Scientist: The target is a Clostridium pyridoxamine 5'-phosphate oxidase family protein: MDFLKEFNRLMEESKNIALATSKDNLPNVRILSYSYDAQDKGVVYFLTFKGTQKTFELEENNKVSFTTIPDGTSEVIRVADAIVSKCEGDIDKIKSIIIKRFPEQEALISNSGHILDFYEIKFNEANVILGPNKTGKVIL

The starting nanobody, numbered sequentially, is: QVQLVESGGGLVQAGGSLRLSCAASGFTVIRYYMYWYRQAPGKEREWVAAIEPFSDDTEYADSVKGRFTISRDNAKNTVYLQMNSLKPEDTAVYYCYVYVDRKYWGQGTQVTVSA

Predicted complex (target, then binder):
């Protein structure tokens, strides 16, 4: 069982995560679409509108966790310890990664980029859950 | 397969309200960014509103902010545009838009705002 190979497969196949945040010791969670590039293991990206509740939560506490959301299987990637940061540098690379996975975002980014923030989620390890007794941890 | 059908357009006096509907089939609206665009005569199509997947987070073009509201009803697989305080410059054909595996546009619904 090559859990790093399965990690990459699931991160490429899944398009959504449930992202858990907290503010003032109160947790919150929502589903986000994310982008992944296998060359940058341990990083995922998302964009969101400026001024939403999640952006204020992330400004206060950038420590998060997430799970991928399976579709048609029960296979998931779970990350208990991750850090979210607003993307400030190398924005063209990040836009390319997002557009490759979600081509419809190109028009939004080009026409309305001033109302968007781009975020990265960095993590050093992930749990790969393929089924009963088929779990492994990957170090990234 | 993927289809978007707009309705609810019409003629309305300035200051009035309309609600547009976009009935979607072939995909589930909550899973995608959904957009409204409009095209006035002789002008290029412009973005009006968007709603994020899996949330009620929305954003609007500056020209409609505070007057228009995009929403969706996931049980009906339908997206709405509530248009209040309409002005003659809002006169346009309004289009629902989504990207699933490629760009999909509805046929559009005409909104005409008289002075």
């Amino acid at each position: 069982m090559d859990f790093l190979k399965e990690f990459n497969r699931l991160m490429e196949e899944s398009k959504n995560i449930a992202l858990a945040t907290s503010k003032d010791n109160l947790p919150n969670v929502r589903i986000l679409s994310y982008s992944y590039d296998a060359q940058d293991k341990g990083v995922v990206y998302f964009l969101t509108f400026k001024g939403t509740q999640k952006t204020f939560e992330l400004e206060e506490n950038n420590k998060v966790s997430f799970t991928t959301i399976p579709d048609g299987t029960s296979e998931v990637i779970r990350v208990a310890d991750a850090i979210v940061s607003k993307c400030e540098g190398d924005i063209d690379k990040i836009k390319s990664i997002i557009i490759k996975r979600f081509p419809e975002q190109e028009a939004l980014i080009s026409n309305s980029g001033h109302i968007l923030d781009f975020y990265e989620i960095k993590f050093n390890e992930a749990n790969v859950i393929l089924g009963p007794n088929k779990t492994g941890k990957v170090i990234l | 397969q993927v289809q978007l059908v707009e309705s609810g357009g019409g003629l309305v006096q300035a200051g009035g309200s309309l609600r547009l509907s976009c009935a979607a089939s072939g995909f589930t609206v909550i899973r995608y960014y959904m957009y409204w665009y409009r095209q006035a005569p002789g002008k290029e199509r412009e973005w009006v509103a968007a709603i994020e997947p899996f949330s009620d987070d929305t954003e609007y073009a500056d020209s409609v902010k505070g007057r228009f509201t995009i929403s969706r009803d996931n049980a009906k697989n339908t997206v709405y545009l509530q248009m209040n305080s309409l002005k003659p410059e809002d006169t346009a054909v309004y289009y629902c838009y989504v990207y699933v595996d490629r760009k999909y546009w509805g046929q559009g619904t005409q909104v005409t705002v008289s002075a």

Where do they meet?

Colleague: On target strands bearing Asn16, Ile31 and Phe49, and helices bearing Lys54, Glu104 and Leu108. All structures and binding effects here are computed, not measured.

Scientist: Does the Y35W mutant show enhanced affinity over the starting design?

Colleague: Yes, predicted affinity is enhanced. This CDR1 position still touches target Leu108, while binder Tyr33 gains target Leu47 and Phe49. The larger ring probably fills this hydrophobic patch better. The mutant becomes the incumbent.

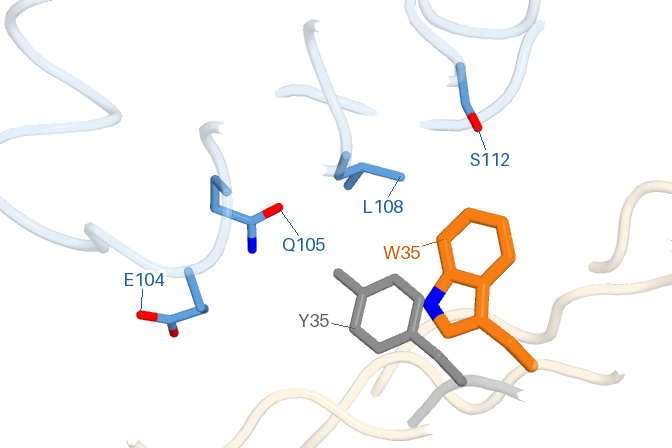
Y35W near target Gln105 and Leu108, with the old side chain gray, the new orange and target residues blue, as throughout. In every panel, a dashed line is a polar contact in that particular model; the text counts only contacts that most of the models share.

Scientist: Do R31M, Y33M, D57S and Y99F compromise recognition?

Colleague: Yes, predicted recognition suffers, and no reliable pose emerges. The edits remove binder Tyr33's ring from that patch and Asp57's salt bridge to target Lys54; either could matter.

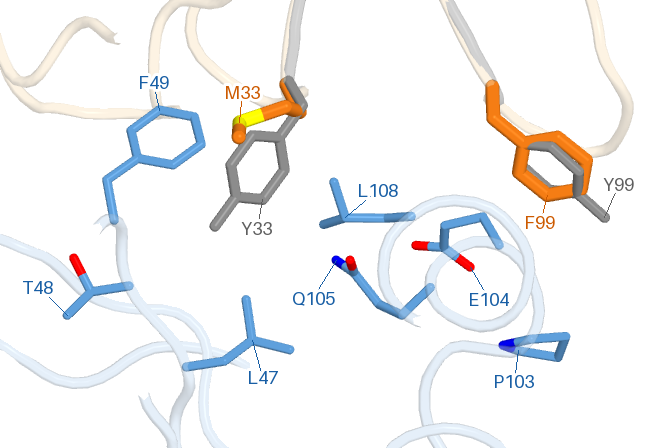
Y99F and Y33M overlaid on the earlier pose, near target Phe49 and Glu104.

Scientist: Do R31L and F54G make it a weaker binder?

Colleague: Yes, much weaker in the prediction, with no convincing placement. Binder Arg31 only grazed target Asn16, but Phe54 in CDR2 lay against target Asn16 and Ile31, and glycine has no side chain to replace it.

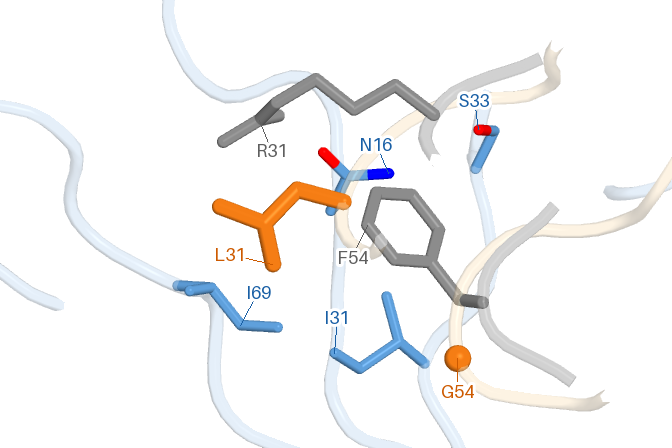
F54G and R31L near target Asn16 and Ile31.

Scientist: Is the interaction likely to be reinforced by R31L, Y33W, F54G and T58Y?

Colleague: Yes, likely reinforced, and this is the new incumbent. The pose shifts. Binder Leu31 takes over the target Asn16 and Ile31 contacts, adding a backbone hydrogen bond to Asn16. Binder Trp33 meets target Leu47, Phe49 and Gln105, while Tyr58, like the threonine, only brushes Phe49. So Y33W, T58Y or both rescue the previous pair; the contacts suggest the tryptophan.

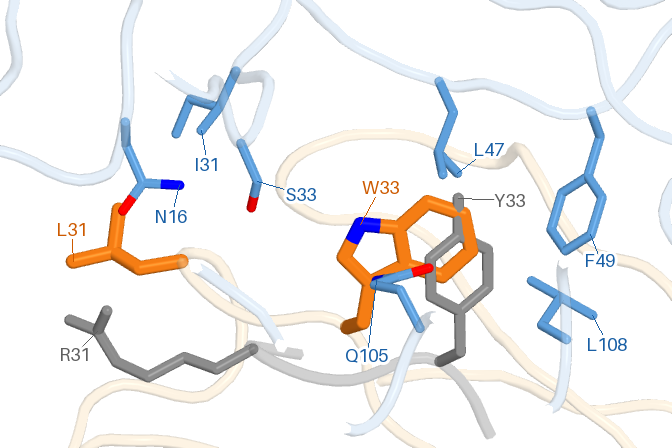
Y33W and R31L near target Asn16, Ile31, Leu47 and Phe49.

Scientist: Do L31R, W33Y, W35Y and G54F enhance affinity over that incumbent?

Colleague: No, predicted affinity is greatly diminished, and the pose is uncertain. These reversions surrender binder Leu31's contacts and shrink both CDR1 tryptophans. Tyr58, the only edit remaining, seems insufficient alone.

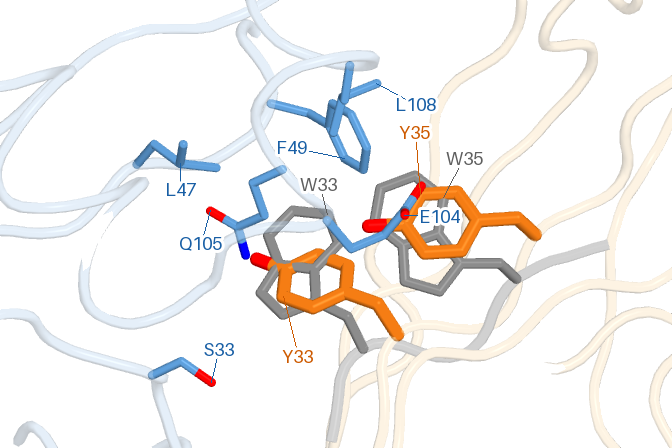
W33Y and W35Y near target Leu47, Phe49 and Leu108.

Scientist: Do E52F and Y99S compromise recognition?

Colleague: Yes, severely, with no dependable pose predicted. Binder Glu52 hydrogen-bonded to target Thr48 and the Phe49 backbone and paired with Lys54; phenylalanine can do none of that. Serine also removes the CDR3 ring lying against target Pro103 and Glu104.

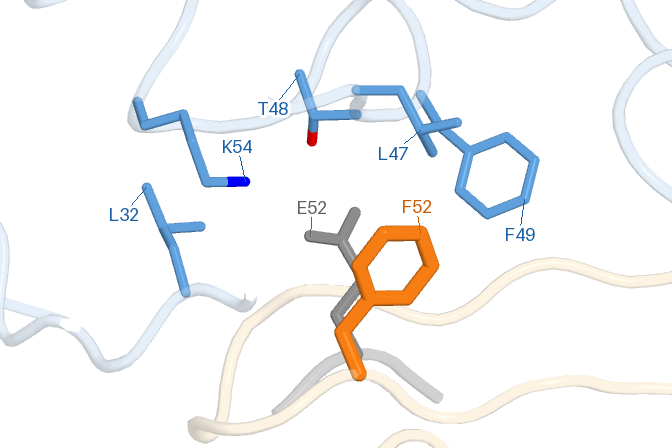
E52F near target Thr48, Phe49 and Lys54.

Scientist: Would Y32F and Y58L weaken binding?

Colleague: Yes, it is predicted to be weaker. Binder position 32 loses a faint touch on target Asp71, and 58 still skims target Phe49. Such marginal contacts don't explain the decline.

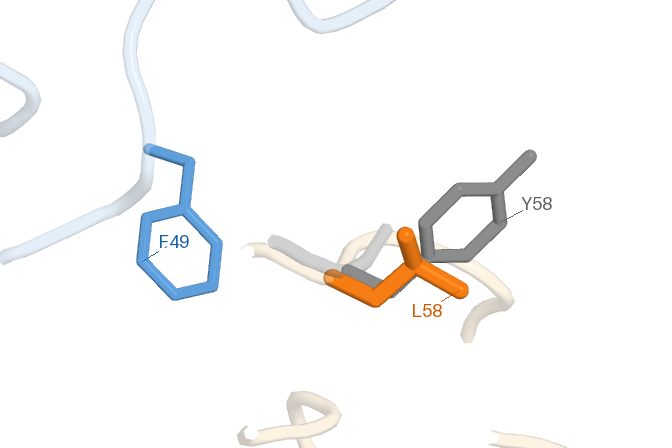
Y58L beside target Phe49.

Scientist: Are L31P and G54R likely to reinforce the interaction?

Colleague: No, it is likely badly undermined, and the binder finds no clear position. Proline constrains the binder backbone where Leu31 bonded to target Asn16, and arginine may crowd the space by target Ile31.

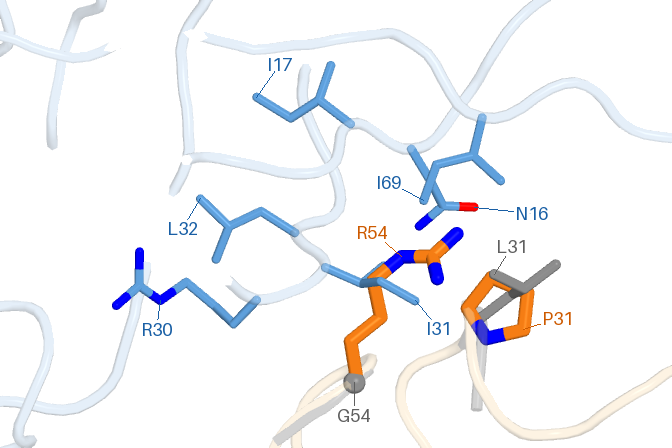
L31P and G54R overlaid on the earlier pose, near target Asn16, Arg30 and Ile31.

Scientist: Does the Y58E, Y99R mutant show enhanced affinity?

Colleague: No, computed affinity is diminished. Binder Arg99 gains a salt bridge to target Glu104 but loses tyrosine's contact with Pro103, while Glu58 remains at the fringe of target Phe49. An exposed charge pair may not repay the lost rings.

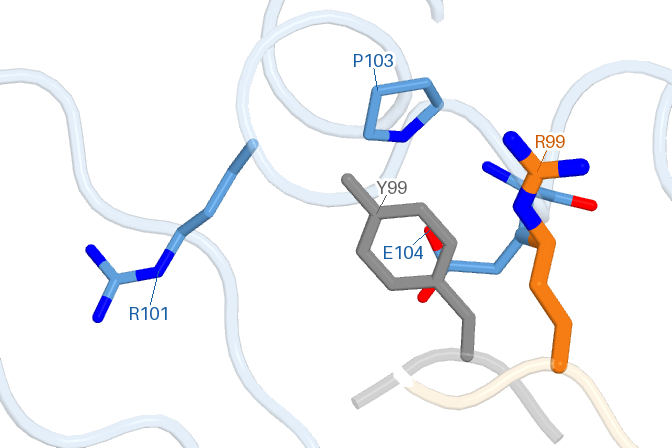
Y99R near target Pro103 and Glu104.

Scientist: Is recognition compromised by L31F, A50L, Y58H and Y97E?

Colleague: Yes, heavily, by prediction, leaving no trustworthy pose. Larger side chains at binder 31 and 50 may crowd target Ile31 and Phe49, and Y97E puts an acid where tyrosine touched target Glu104. Their effects can't be separated.

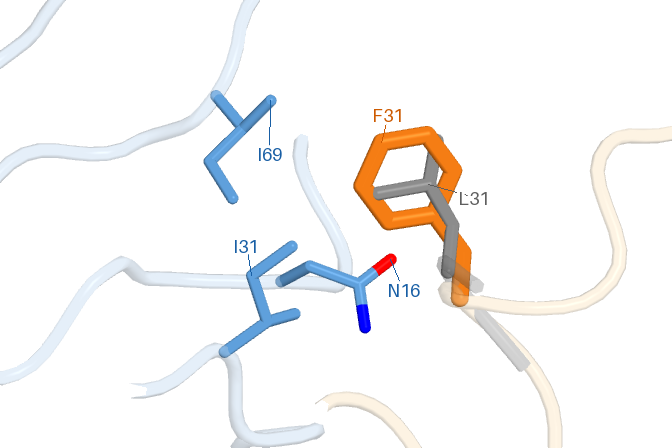
L31F near target Asn16, Ile31 and Ile69.

Scientist: Do D57E and K103R make a weaker binder?

Colleague: Yes, weaker as modelled. Binder Glu57 keeps aspartate's contact with target Thr52 and salt bridge to Lys54, and binder Arg103 just reaches target Pro103. The contacts offer no clear reason.

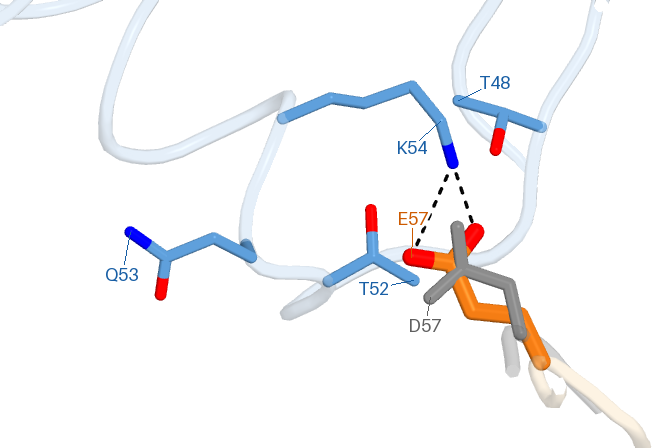
D57E near target Thr52 and Lys54.

Scientist: Might P53D and S55G reinforce the interaction?

Colleague: Yes, it is likely reinforced, so both carry forward. In CDR2, Pro53 only skirted the target strands. Asp53 nestles against target Ile31, Leu32 and Ser33, hydrogen-bonding to Asn16 and to Ser33, including its backbone. That plausibly explains the gain, though Gly55, which like the serine makes no lasting contact, may help the loop bend.

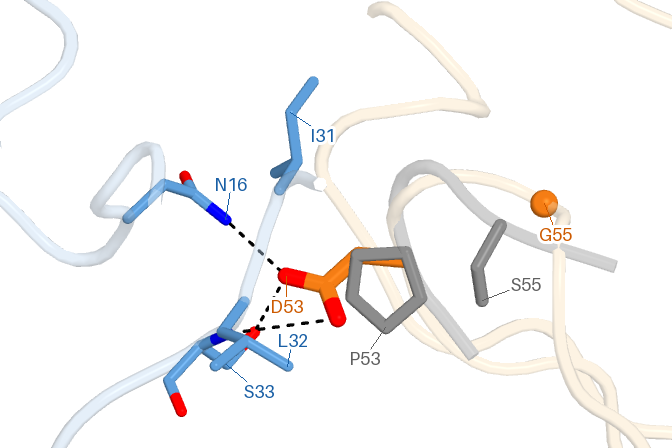
P53D and S55G near target Asn16, Ile31, Leu32 and Ser33.

Scientist: Do G54S, D57N, E59D and Y99T enhance affinity?

Colleague: No, predicted affinity falls sharply. The pose moves, and new hydrogen bonds form: binder Ser54 to target Lys54, Asp59 to Ser112, and Thr99's backbone bond with Asn16. But binder 57 loses its salt bridge, 99 leaves target Pro103 and Glu104, and binder Leu31 releases target Asn16. Those losses apparently outweigh the gains.

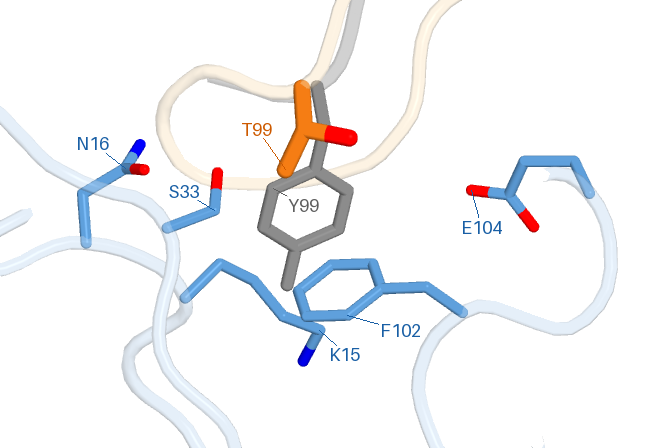
Y99T near target Lys15, Asn16 and Glu104, with the old binder overlaid on the new pose.

Scientist: Do Y32N and K103E compromise recognition?

Colleague: No, predicted recognition improves, making this the incumbent. Neither binder position holds a steady target contact before or after, so the contacts leave the gain unexplained.

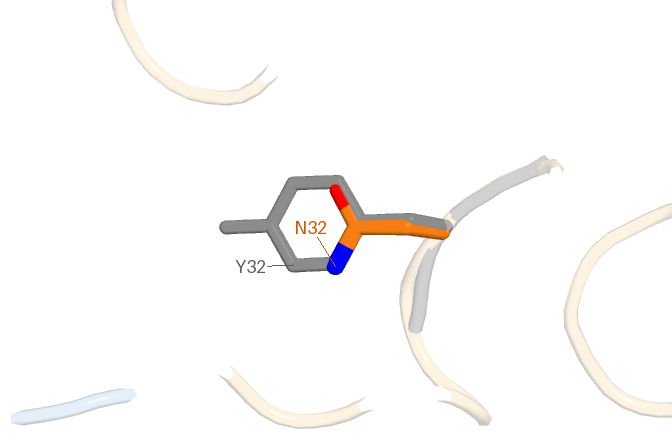
Y32N, with no target residue close enough to draw.

Scientist: Is binding weaker with I30P, D53E, G54R and Y99F?

Colleague: Yes, it is expected to be far weaker, with no settled pose. Binder Ile30 had rested against target Ile31, and glutamate may be too long for Asp53's hydrogen bonds. Arginine at binder 54 again accompanies a large drop, though never as a lone edit.

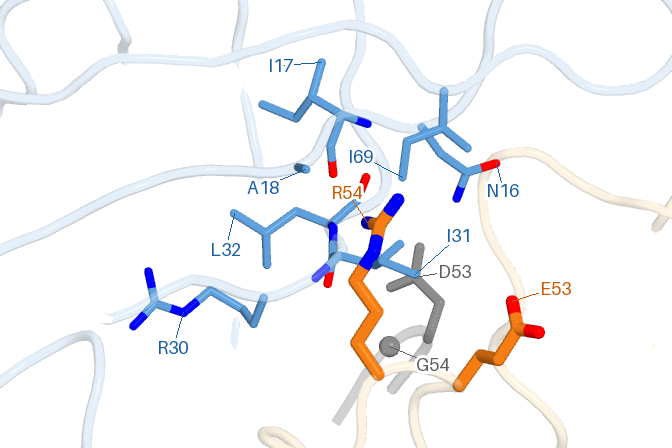
D53E and G54R overlaid on the earlier pose, near target Asn16, Arg30 and Ile31.

Scientist: Which design comes out best?

Colleague: The one carrying R31L, Y32N, Y33W, Y35W, P53D, F54G, S55G, T58Y and K103E. Its modelled interface is confident, and its predicted binding is far better than the start's: QVQLVESGGGLVQAGGSLRLSCAASGFTVILNWMWWYRQAPGKEREWVAAIEDGGDDYEYADSVKGRFTISRDNAKNTVYLQMNSLKPEDTAVYYCYVYVDREYWGQGTQVTVSA

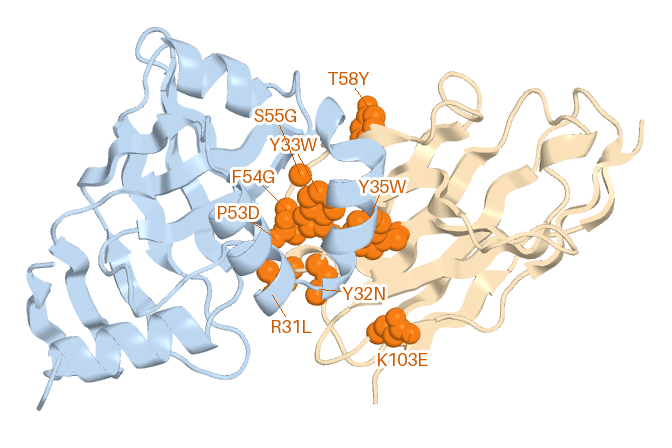
The final complex, with the target pale blue, the binder pale orange and side chains that differ from the start as orange spheres.

Scientist: What does this target want from a binder?

Colleague: The predictions favor tryptophans at binder 33 and 35 against target Leu47, Phe49, Gln105 and Leu108, and leucine at 31 by target Asn16 and Ile31. In CDR2 they favor acids: Glu52 and Asp57 for target Lys54, and Asp53 for target Asn16 and Ser33. Binder tyrosines 97 and 99 cover target Glu104, with 99 also reaching Pro103.

They disfavor shrinking those rings, replacing those acids, putting proline at binder 30 or 31, and putting arginine at 54, where glycine succeeds only with supporting edits. Most of this comes from combined edits, so only Y35W has individual support.